# Substitutions in an antibody Fv modelled against a bacterial glyoxalase

A glycine sits in a loop at the site considered here, on a glyoxalase from Pseudomonadota. Having no side chain, it leaves its backbone open to a binder, in this case an antibody Fv. Every structure and every effect on binding described below comes from computation, and none from experiment.

Target sequence: MFSHIALGSNDLARTKIFYDAIMAVQGAEVMDTSKKPDRLMYIHNGQRIILITPINGQPATCANGETLGLAMTSPEQVDAWHKAGTEHGGVTAEDPPGVRHSPMGDMYLAYLRDPDGNKLCAFYKMP

Starting Fv: VH: QVQLVQSGAEVKKPGASVKVSCKAFGYTFTDYANHWVRQAPGQGLEWVGWILPKYGFSNYAQKFQGRVTMTRDTSISTAYMELSRLRSDDTAVYYCARTVSKHYRFDIWGQGTMVTVSS VL: DIQMTQSPSSVSASVGDRVTIACRASESVEDFLNWYQQRPGKAPQLLIYAADTLESGVPSRFSGSGSGTDFTLTINSLQPEDFATYYCQQTYIYPYTFGGGTKLEIK

Folding the sequences together gives this model.
């Protein structure tokens, strides 16, 4: 469905510390962006996440109510993702890592805000 | 020198399990993903899956989901692939390979482990 | 799954010849295309990654080209040690599928 998503950054060095850590948990490739130094780029399974300083020169902001969901393969991967993020400049959003019940079945979820306030969710669909 | 050394050949009966080991030398084992690829006699290469040794997280080809388990022991720099409920068409050479994240290229391969499944 | 189709399945050539092997993906893999050489009884060895980047230590007579769905491996000035089977592999999406192989025989 998605080819990519772009999220705003106010400090790419700080952003790189956070995203390198959480993307390593999924085994994502850190792509070479030396020719476009205004961004970071990660690819996993044909899909890209781009962290970019805004082209218009204004501070990056995050949209209220937006959450980027990242699919995981186990509750342990969700926990490792959350730990990597909080150790590298992210903060816990919502409730701590744990099970959530829904009409579609149980899910294991964790939420983070990145250093610029962008909200992320790691989730695993429980059997 | 950088290398992967695999366990020896195995002969198994249908329904049994096999566990192949792959020991890393000359590099930091937890810095690279480890992949498994098999090759039936006279046939091409088939990707089985991969593991991140640092975390122990894995991804398997759908064909093997439910029958394959990939593990590792970081204290001895060794990856393992276990395949259960063996069938005769699981007869193959099983390779482990190191993957460099840039384009997920398999730059170092083990020598291969022949697994023969026969009654 | 992305199917990888290699052609030809085999080729015979003489030392010093130029050989070209084609690999076609059933859908775009961008430049996530790697080439391997497998000599009889041996494990595969990486030749080329990112469609056109030569792996360190690989002779410069090997080259790769293409992007998207159509890719080519070229061997200039074929040497006796180039007798092997060659495989392309996509690493864009799971499962990381290989081509069926091209067996290169030296006359």
């Amino acid at each position: 469905m998605f080819s990519h998503i772009a999220l705003g950054s106010n400090d790419l060095a700080r952003t790189k510390i956070f995203y390198d850590a959480i993307m390593a948990v999924q085994g994502a490739e850190v792509m070479d962006t030396s020719k476009k130094p205004d961004r970071l780029m990660y690819i996993h399974n044909g899909q890209r996440i781009i962290l970019i300083t805004p082209i218009n020169g204004q501070p990056a902001t995050c949209a209220n109510g937006e959450t980027l969901g990242l699919a995981m393969t186990s509750p342990e991967q969700v926990d490792a993702w959350h730990k990597a993020g909080t150790e590298h400049g992210g903060v816990t959003a919502e409730d701590p890592p744990g099970v959530r019940h829904s009409p579609m079945g149980d899910m294991y979820l964790a939420y983070l805000r990145d250093p610029d306030g962008n909200k992320l969710c790691a989730f695993y669909k429980m059997p | 020198q950088v290398q992967l050394v695999q366990s020896g050949a195995e002969v198994k009966k249908p329904g049994a399990s096999v566990k192949v080991s792959c020991k890393a030398f000359g590099y930091t084992f937890t810095d690279y993903a480890n992949h498994w690829v098999r090759q039936a006699p006279g046939q091409g290469l088939e990707w089985v899956g991969w593991i991140l040794p640092k975390y122990g997280f894995s991804n398997y080809a759908q064909k093997f989901q439910g029958r394959v388990t990939m593990t590792r022991d970081t204290s001895i720099s060794t990856a393992y692939m276990e395949l259960s409920r063996l069938r005769s068409d699981d007869t193959a050479v099983y390779y482990c390979a190191r993957t460099v994240s840039k384009h997920y290229r398999f730059d170092i391969w083990g020598q291969g482990t022949m697994v023969t499944v026969s009654s | 799954d992305i199917q990888m189709t290699q052609s030809p399945s085999s080729v015979s050539a003489s030392v010093g010849d130029r050989v070209t092997i084609a690999c076609r993906a059933s859908e775009s893999v961008e430049d996530f295309l790697n080439w391997y050489q497998q000599r009889p009884g041996k494990a595969p060895q990486l030749l080329i990654y990112a469609a056109d980047t030569l792996e360190s230590g690989v002779p410069s007579r090997f080259s790769g080209s293409g992007s998207g769905t159509d890719f080519t491996l070229t061997i200039n000035s074929l040497q006796p040690e180039d007798f092997a089977t060659y495989y392309c592999q996509q690493t864009y999406i799971y499962p990381y599928t290989f081509g069926g192989g091209t067996k290169l025989e030296i006359k």

Numbering runs sequentially along each chain and follows no antibody scheme. In the starting model, heavy-chain CDR-H2 covers target Val25, Gly27 and a neighboring helix, while CDR-H3 reaches target Glu29. The light chain meets the target between Ile43 and Arg48. Each design is built from and compared with the reference, meaning the best design so far.

## Design 1: alanine in place of heavy-chain Tyr104, phenylalanine in place of light-chain Tyr94

Heavy-chain Tyr104, in CDR-H3, rests on target Glu29 and hydrogen-bonds to the target backbone at Gly27, Glu29 and Ile43. Light-chain Tyr94, in CDR-L3, bonds to target His44 and Asn45 and leans on the latter. Applied together, the substitutions yield a far looser predicted binder. The variant cannot be placed reliably on the target. Both changes remove a hydrogen-bonding hydroxyl, but their effects cannot be separated.

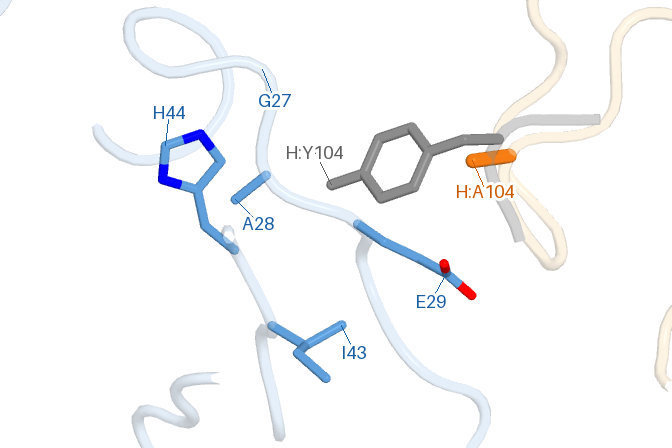
Alanine (orange) in place of heavy-chain Tyr104 (gray), overlaid on the earlier pose beside target Gly27, Glu29 and Ile43 (blue). The close-ups each come from a single predicted structure, whose polar contacts are dashed; the discussion ignores those that don't recur across predictions.

## Design 2: glutamate in place of heavy-chain Ser101, methionine in place of heavy-chain Tyr104

In CDR-H3, Ser101 only grazes target Glu29, while Tyr104 makes the bonds just described. Should both substitutions be made, recognition of the target is expected to deteriorate sharply. Again no dependable structure emerges. An added negative charge near target Glu29, the loss of the tyrosine, or both may be responsible.

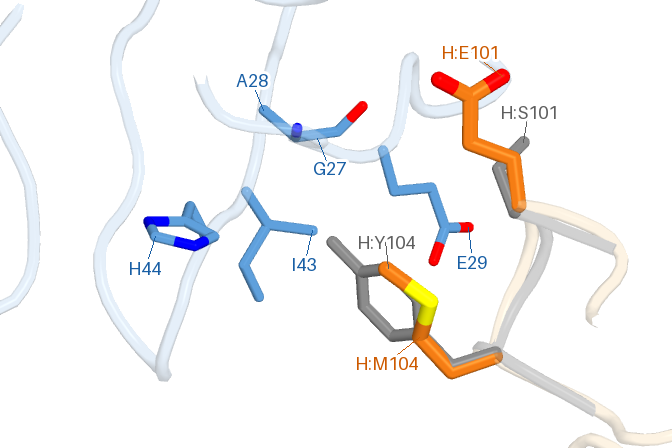
Glutamate and methionine in place of heavy-chain Ser101 and Tyr104, overlaid on the earlier pose beside target Gly27, Glu29 and Ile43.

## Design 3: phenylalanine in place of heavy-chain Thr99

Thr99, in CDR-H3, has no lasting contact with the target. Calculations indicate that phenylalanine here strongly disfavors complex formation. The pose is too uncertain to show why, though the ring may lack room among its present neighbors. The starting Fv remains the reference.

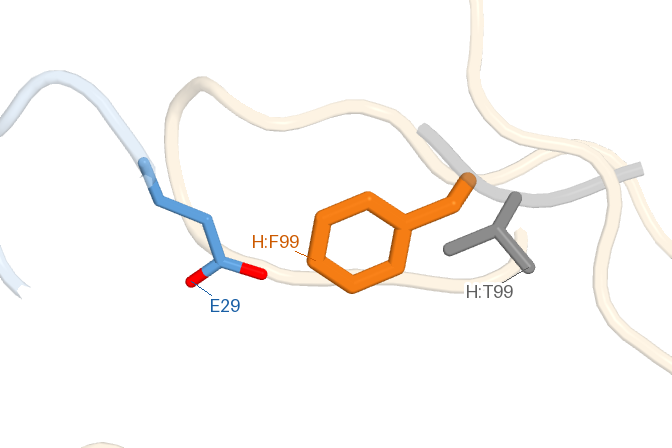
Phenylalanine in place of heavy-chain Thr99, with target Glu29.

## Design 4: lysine in place of heavy-chain Ala33

Ala33, in CDR-H1, makes no consistent contact with the target. Judged against the reference, the lysine variant's predicted hold is firmer. Lysine lies against target Gly27 and hydrogen-bonds to its backbone, which suggests that a long side chain tipped with a donor suits this exposed spot. Heavy-chain Trp50 loses contact with that glycine, while light-chain Tyr94 gains packing against target His44. This design becomes the reference.

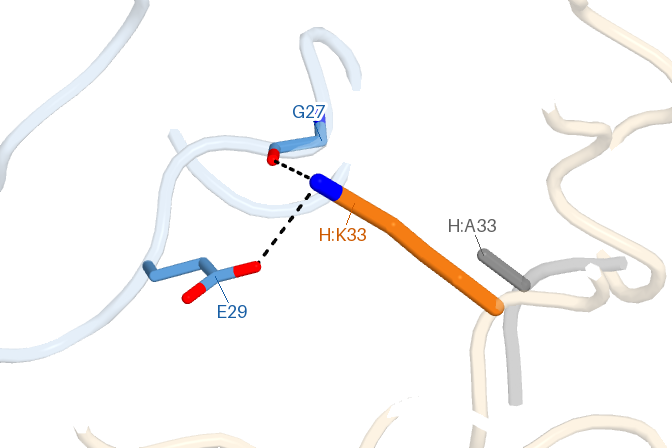
Lysine in place of heavy-chain Ala33, with target Gly27 and Glu29.

## Design 5: leucine in place of heavy-chain Tyr55

Tyr55, in CDR-H2, rests against target Val25. After the substitution, the binder is predicted to bind more loosely. Leucine still meets the valine, but perhaps covers this helical surface less well than a broad ring. A contact between light-chain Phe32 and target Met31 also disappears.

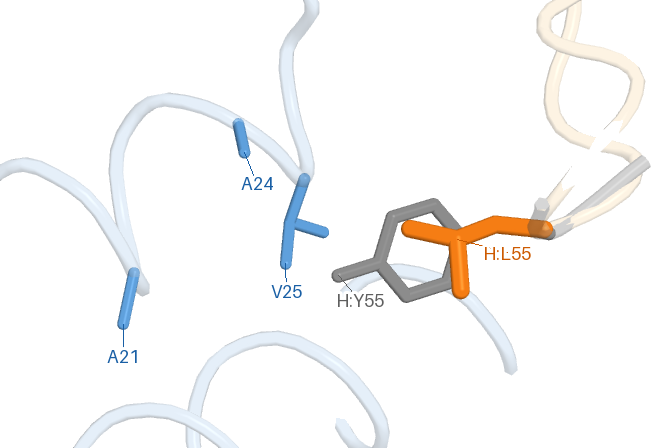
Leucine in place of heavy-chain Tyr55, with target Ala21, Ala24 and Val25.

## Design 6: asparagine in place of light-chain Tyr92

Tyr92, in CDR-L3, lies against target Ile43 and Gly46, and bonds to the glycine's backbone through both its own backbone and its side chain. Compared with the reference, asparagine is predicted to reduce affinity. Only the bond between the backbones survives, so the small polar side chain probably supplies too little packing.

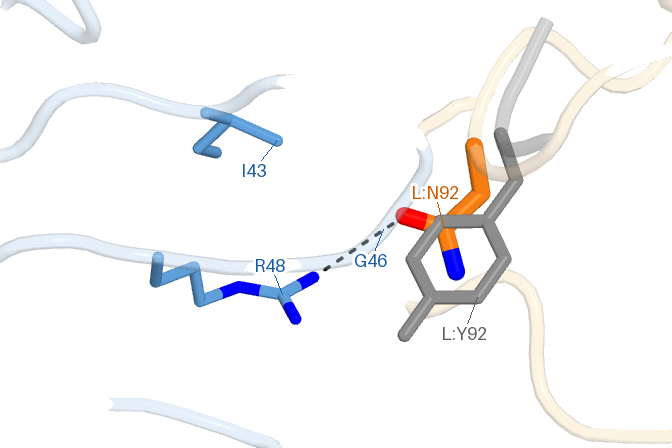
Asparagine in place of light-chain Tyr92, with target Ile43, Gly46 and Arg48.

## Design 7: asparagine in place of heavy-chain Tyr55

The reference still has Tyr55 against target Val25. Asparagine at this position yields a looser binder in the model. It scarcely reaches the valine. Together with the leucine result, this suggests that the patch prefers a large aromatic partner, and the tyrosine stays.

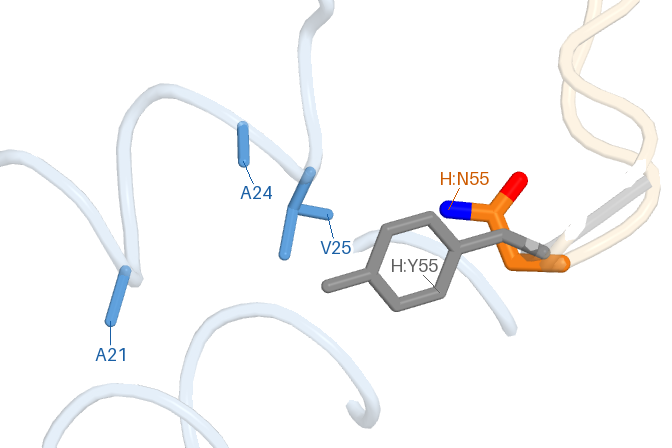
Asparagine in place of heavy-chain Tyr55, with target Ala21, Ala24 and Val25.

## Design 8: isoleucine in place of light-chain Glu30

Glu30, in CDR-L1, forms a salt bridge with target Arg48. Should isoleucine replace it, recognition is expected to continue essentially unaltered. The bridge goes, as do the bond from heavy-chain Tyr104 to target Ile43 and the packing of light-chain Ile93 against target Asn45. Heavy-chain Tyr55 gains contact with target Ala80. The bridge may be worth little because water competes for both charges. The reference is unchanged.

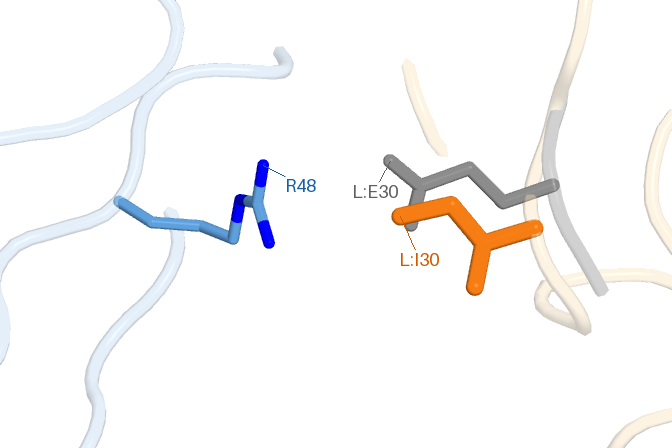
Isoleucine in place of light-chain Glu30, with target Arg48.

## Design 9: lysine in place of heavy-chain Leu52

Leu52, in CDR-H2, covers target Gly27. Calculations indicate that lysine here greatly disfavors complex formation. It trades that packing for a hydrogen bond to the backbone of target Ala24. One bond probably cannot repay the lost nonpolar cover and the cost of bringing a second positive charge toward the spot that heavy-chain Lys33 occupies.

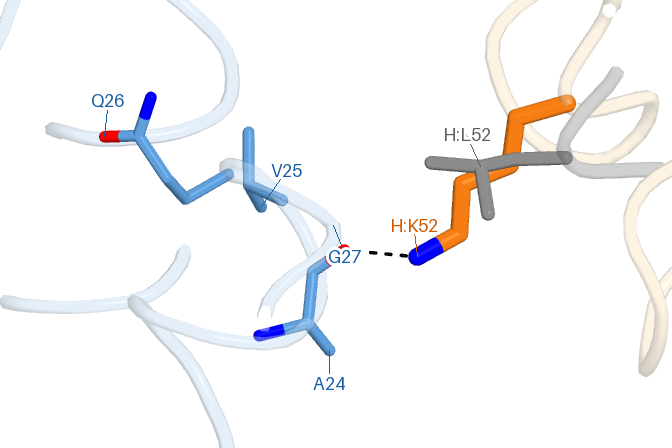
Lysine in place of heavy-chain Leu52, with target Ala24 through Gly27.

## Design 10: isoleucine in place of light-chain Tyr94

Tyr94 lies along target His44 and Asn45, bonding to the first through its side chain and to the second through its backbone. Judged against the reference, the isoleucine variant's computed hold is about the same. Of these contacts only the backbone bond persists, and heavy-chain Tyr104 loses its bond to target Ile43. The ring at light-chain position 94 seems to add little, but without a gain the reference stands.

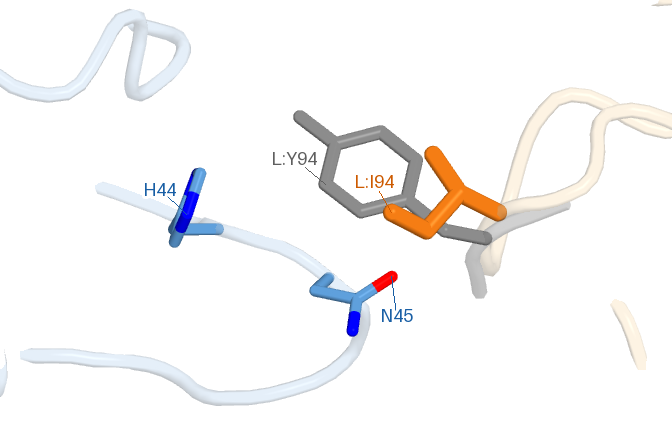
Isoleucine in place of light-chain Tyr94, with target His44 and Asn45.

## Design 11: glutamine in place of heavy-chain Tyr104, leucine in place of light-chain Tyr92

In the reference, heavy-chain Tyr104 rests on target Glu29 and bonds to the backbone of target Ile43. Light-chain Tyr92 covers target Ile43 and Gly46 and bonds to the latter. After both substitutions, the binder is predicted to bind more tightly, and it becomes the reference.

Glutamine only brushes target Glu29, while leucine keeps the backbone bond and packing at target Gly46. Light-chain Ile93 eases away from target Asn45. These thinner contacts do not explain the gain, and neither substitution can be credited alone.

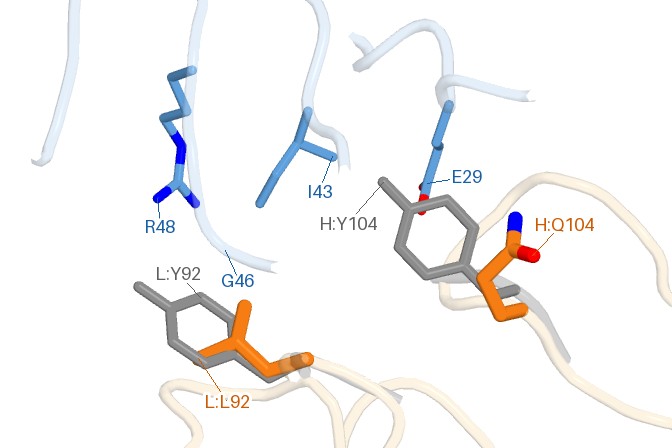
Glutamine in place of heavy-chain Tyr104 and leucine in place of light-chain Tyr92, with target Glu29, Ile43 and Gly46.

## Design 12: phenylalanine in place of heavy-chain Thr99

Thr99 still makes no lasting contact with the target. Compared with the current reference, phenylalanine is predicted to enhance affinity. Its ring settles against target Glu29, and other heavy-chain residues gather there: Lys33 forms a salt bridge, Ser101 a hydrogen bond and Gln104 a packing contact. Heavy-chain His103 gives up its backbone bond to the same glutamate.

The identical substitution fares very poorly in design 3, so its effect depends on the three changes adopted since. Plausibly, removing heavy-chain Tyr104 makes room for the ring, while Lys33 balances the charge of the enclosed glutamate. This design becomes the reference.

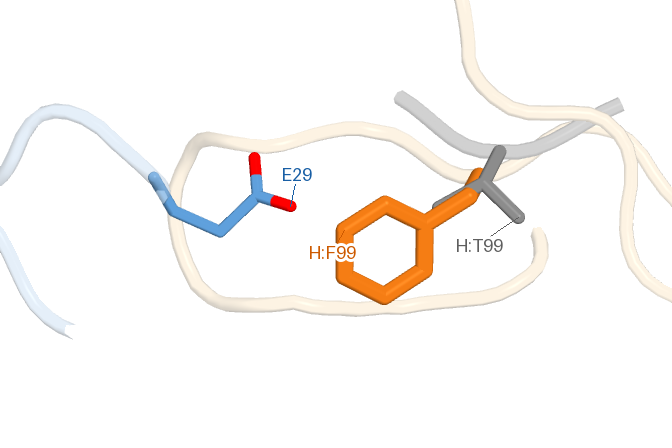
Phenylalanine in place of heavy-chain Thr99, with target Glu29.

## Design 13: tyrosine in place of heavy-chain Leu52

Leu52 continues to cover target Gly27. Tyrosine, applied to this binder, yields looser predicted binding. The ring lies against target Ala24 instead, and heavy-chain Trp50 regains contact with the glycine. As with lysine, the result suggests that a compact nonpolar side chain fits this position better.

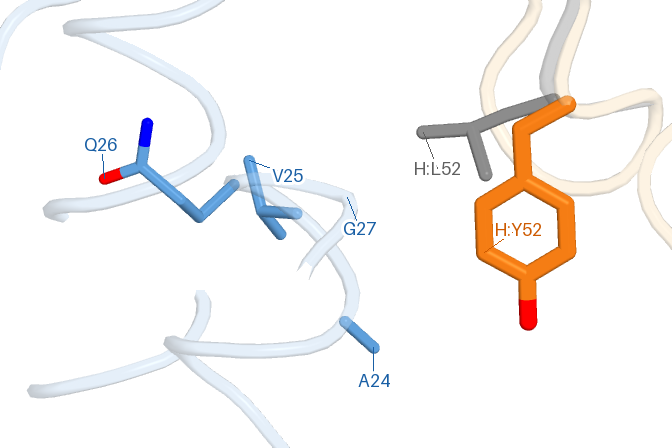
Tyrosine in place of heavy-chain Leu52, with target Ala24 through Gly27.

## Design 14: asparagine in place of heavy-chain Phe57, histidine in place of light-chain Leu92

Phe57, in CDR-H2, spans target Val25, Glu76, Gln77 and Ala80, while light-chain Leu92 sits against target Gly46. Should both substitutions be made, modelled recognition deteriorates greatly. Histidine preserves the leucine's contacts. Asparagine exchanges the ring's packing for bonds to the backbone of target Ala24 and Val25, and heavy-chain Leu52 leaves target Gly27. The lost packing is the likelier cause, although the pair does not isolate it.

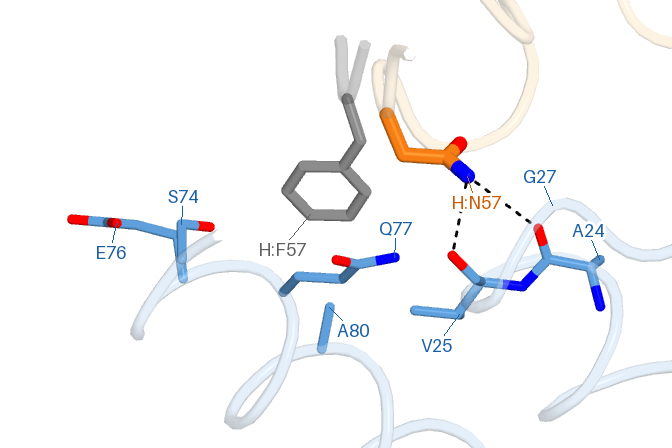
Asparagine in place of heavy-chain Phe57, with target Ala24, Val25, Glu76, Gln77 and Ala80.

## Design 15: asparagine in place of both heavy-chain Phe57 and Phe99

Phe57 bridges the target's helical patch, and Phe99 lies against target Glu29. Calculations indicate that replacing both strongly disfavors complex formation. Heavy-chain Asn57 bonds to the backbone of target Val25 and touches target Gln77, while heavy-chain Asn99 finds no steady partner.

Elsewhere in the heavy chain, Lys33 and Ser101 lose their bonds to target Glu29, and Leu52 again leaves target Gly27. New hydrogen bonds join heavy-chain His103 and Gln104 to target Glu29, and heavy-chain Ser58 to target Thr73. These apparently cannot make up for the lost packing and salt bridge.

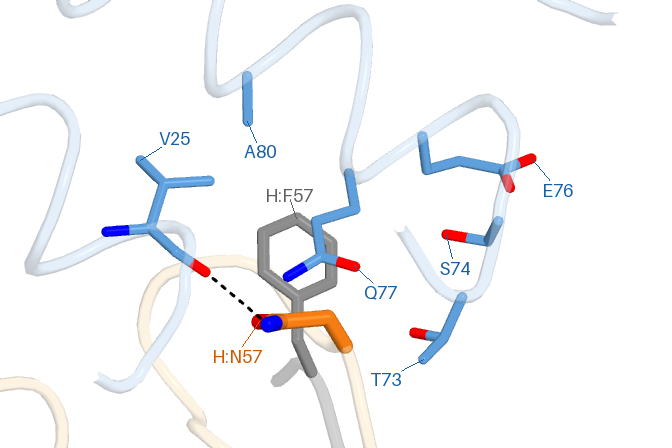
Asparagine in place of heavy-chain Phe57, with target Val25, Thr73, Glu76, Gln77 and Ala80.

## Design 16: aspartate in place of light-chain Ile93

Ile93, in CDR-L3, only skims target Asn45 and Gly46. After the substitution, the binder is expected to bind far more loosely. Aspartate touches the same residues just as lightly, so the contacts offer no explanation. One possibility is that a charge is costly between two residues whose backbones bond to the target.

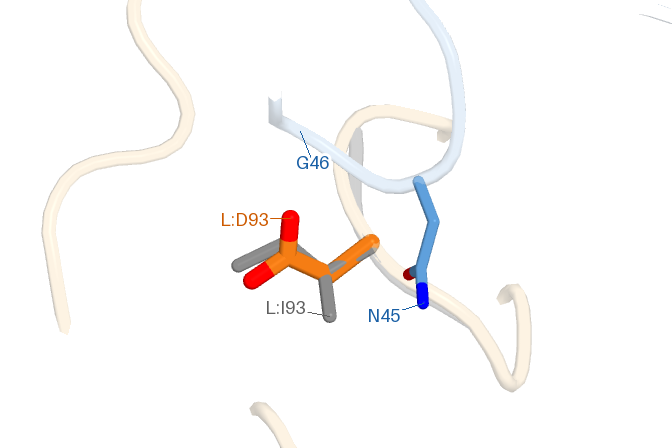
Aspartate in place of light-chain Ile93, with target Asn45 and Gly46.

## The substitutions carried forward

Design 12 is the best overall, with predicted binding far better than that of the starting Fv. It carries heavy-chain Lys33, Phe99 and Gln104 with light-chain Leu92, and its interface is modelled with confidence.

Final Fv: VH: QVQLVQSGAEVKKPGASVKVSCKAFGYTFTDYKNHWVRQAPGQGLEWVGWILPKYGFSNYAQKFQGRVTMTRDTSISTAYMELSRLRSDDTAVYYCARFVSKHQRFDIWGQGTMVTVSS VL: DIQMTQSPSSVSASVGDRVTIACRASESVEDFLNWYQQRPGKAPQLLIYAADTLESGVPSRFSGSGSGTDFTLTINSLQPEDFATYYCQQTLIYPYTFGGGTKLEIK

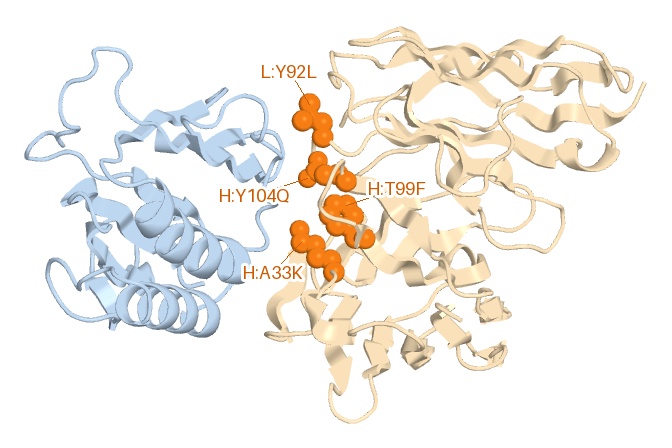
The whole final complex, with the target pale blue, the binder pale orange and the side chains that differ from the start as orange spheres.

## What this target wants from a binder

The predictions favor a heavy chain that encloses target Gly27 and Glu29. Lysine at heavy-chain position 33 serves both, bonding to the glycine's backbone and pairing with the glutamate's charge. Heavy-chain Phe99, Ser101 and Gln104 complete the enclosure, although the phenylalanine is favored only alongside the other retained substitutions. In CDR-H2, the models prefer compact, nonpolar Leu52 over the glycine and aromatic rings at positions 55 and 57 against the helices.

On the light chain, they favor backbone bonds from positions 92 and 94 to target Gly46 and Asn45, with a side chain at 92 that can pack, such as leucine. Light-chain Glu30 and Tyr94 each tolerate isoleucine. The predictions argue against lysine or tyrosine at heavy-chain position 52, aspartate at light-chain position 93, and small polar residues in place of the CDR-H2 rings, even where new hydrogen bonds form.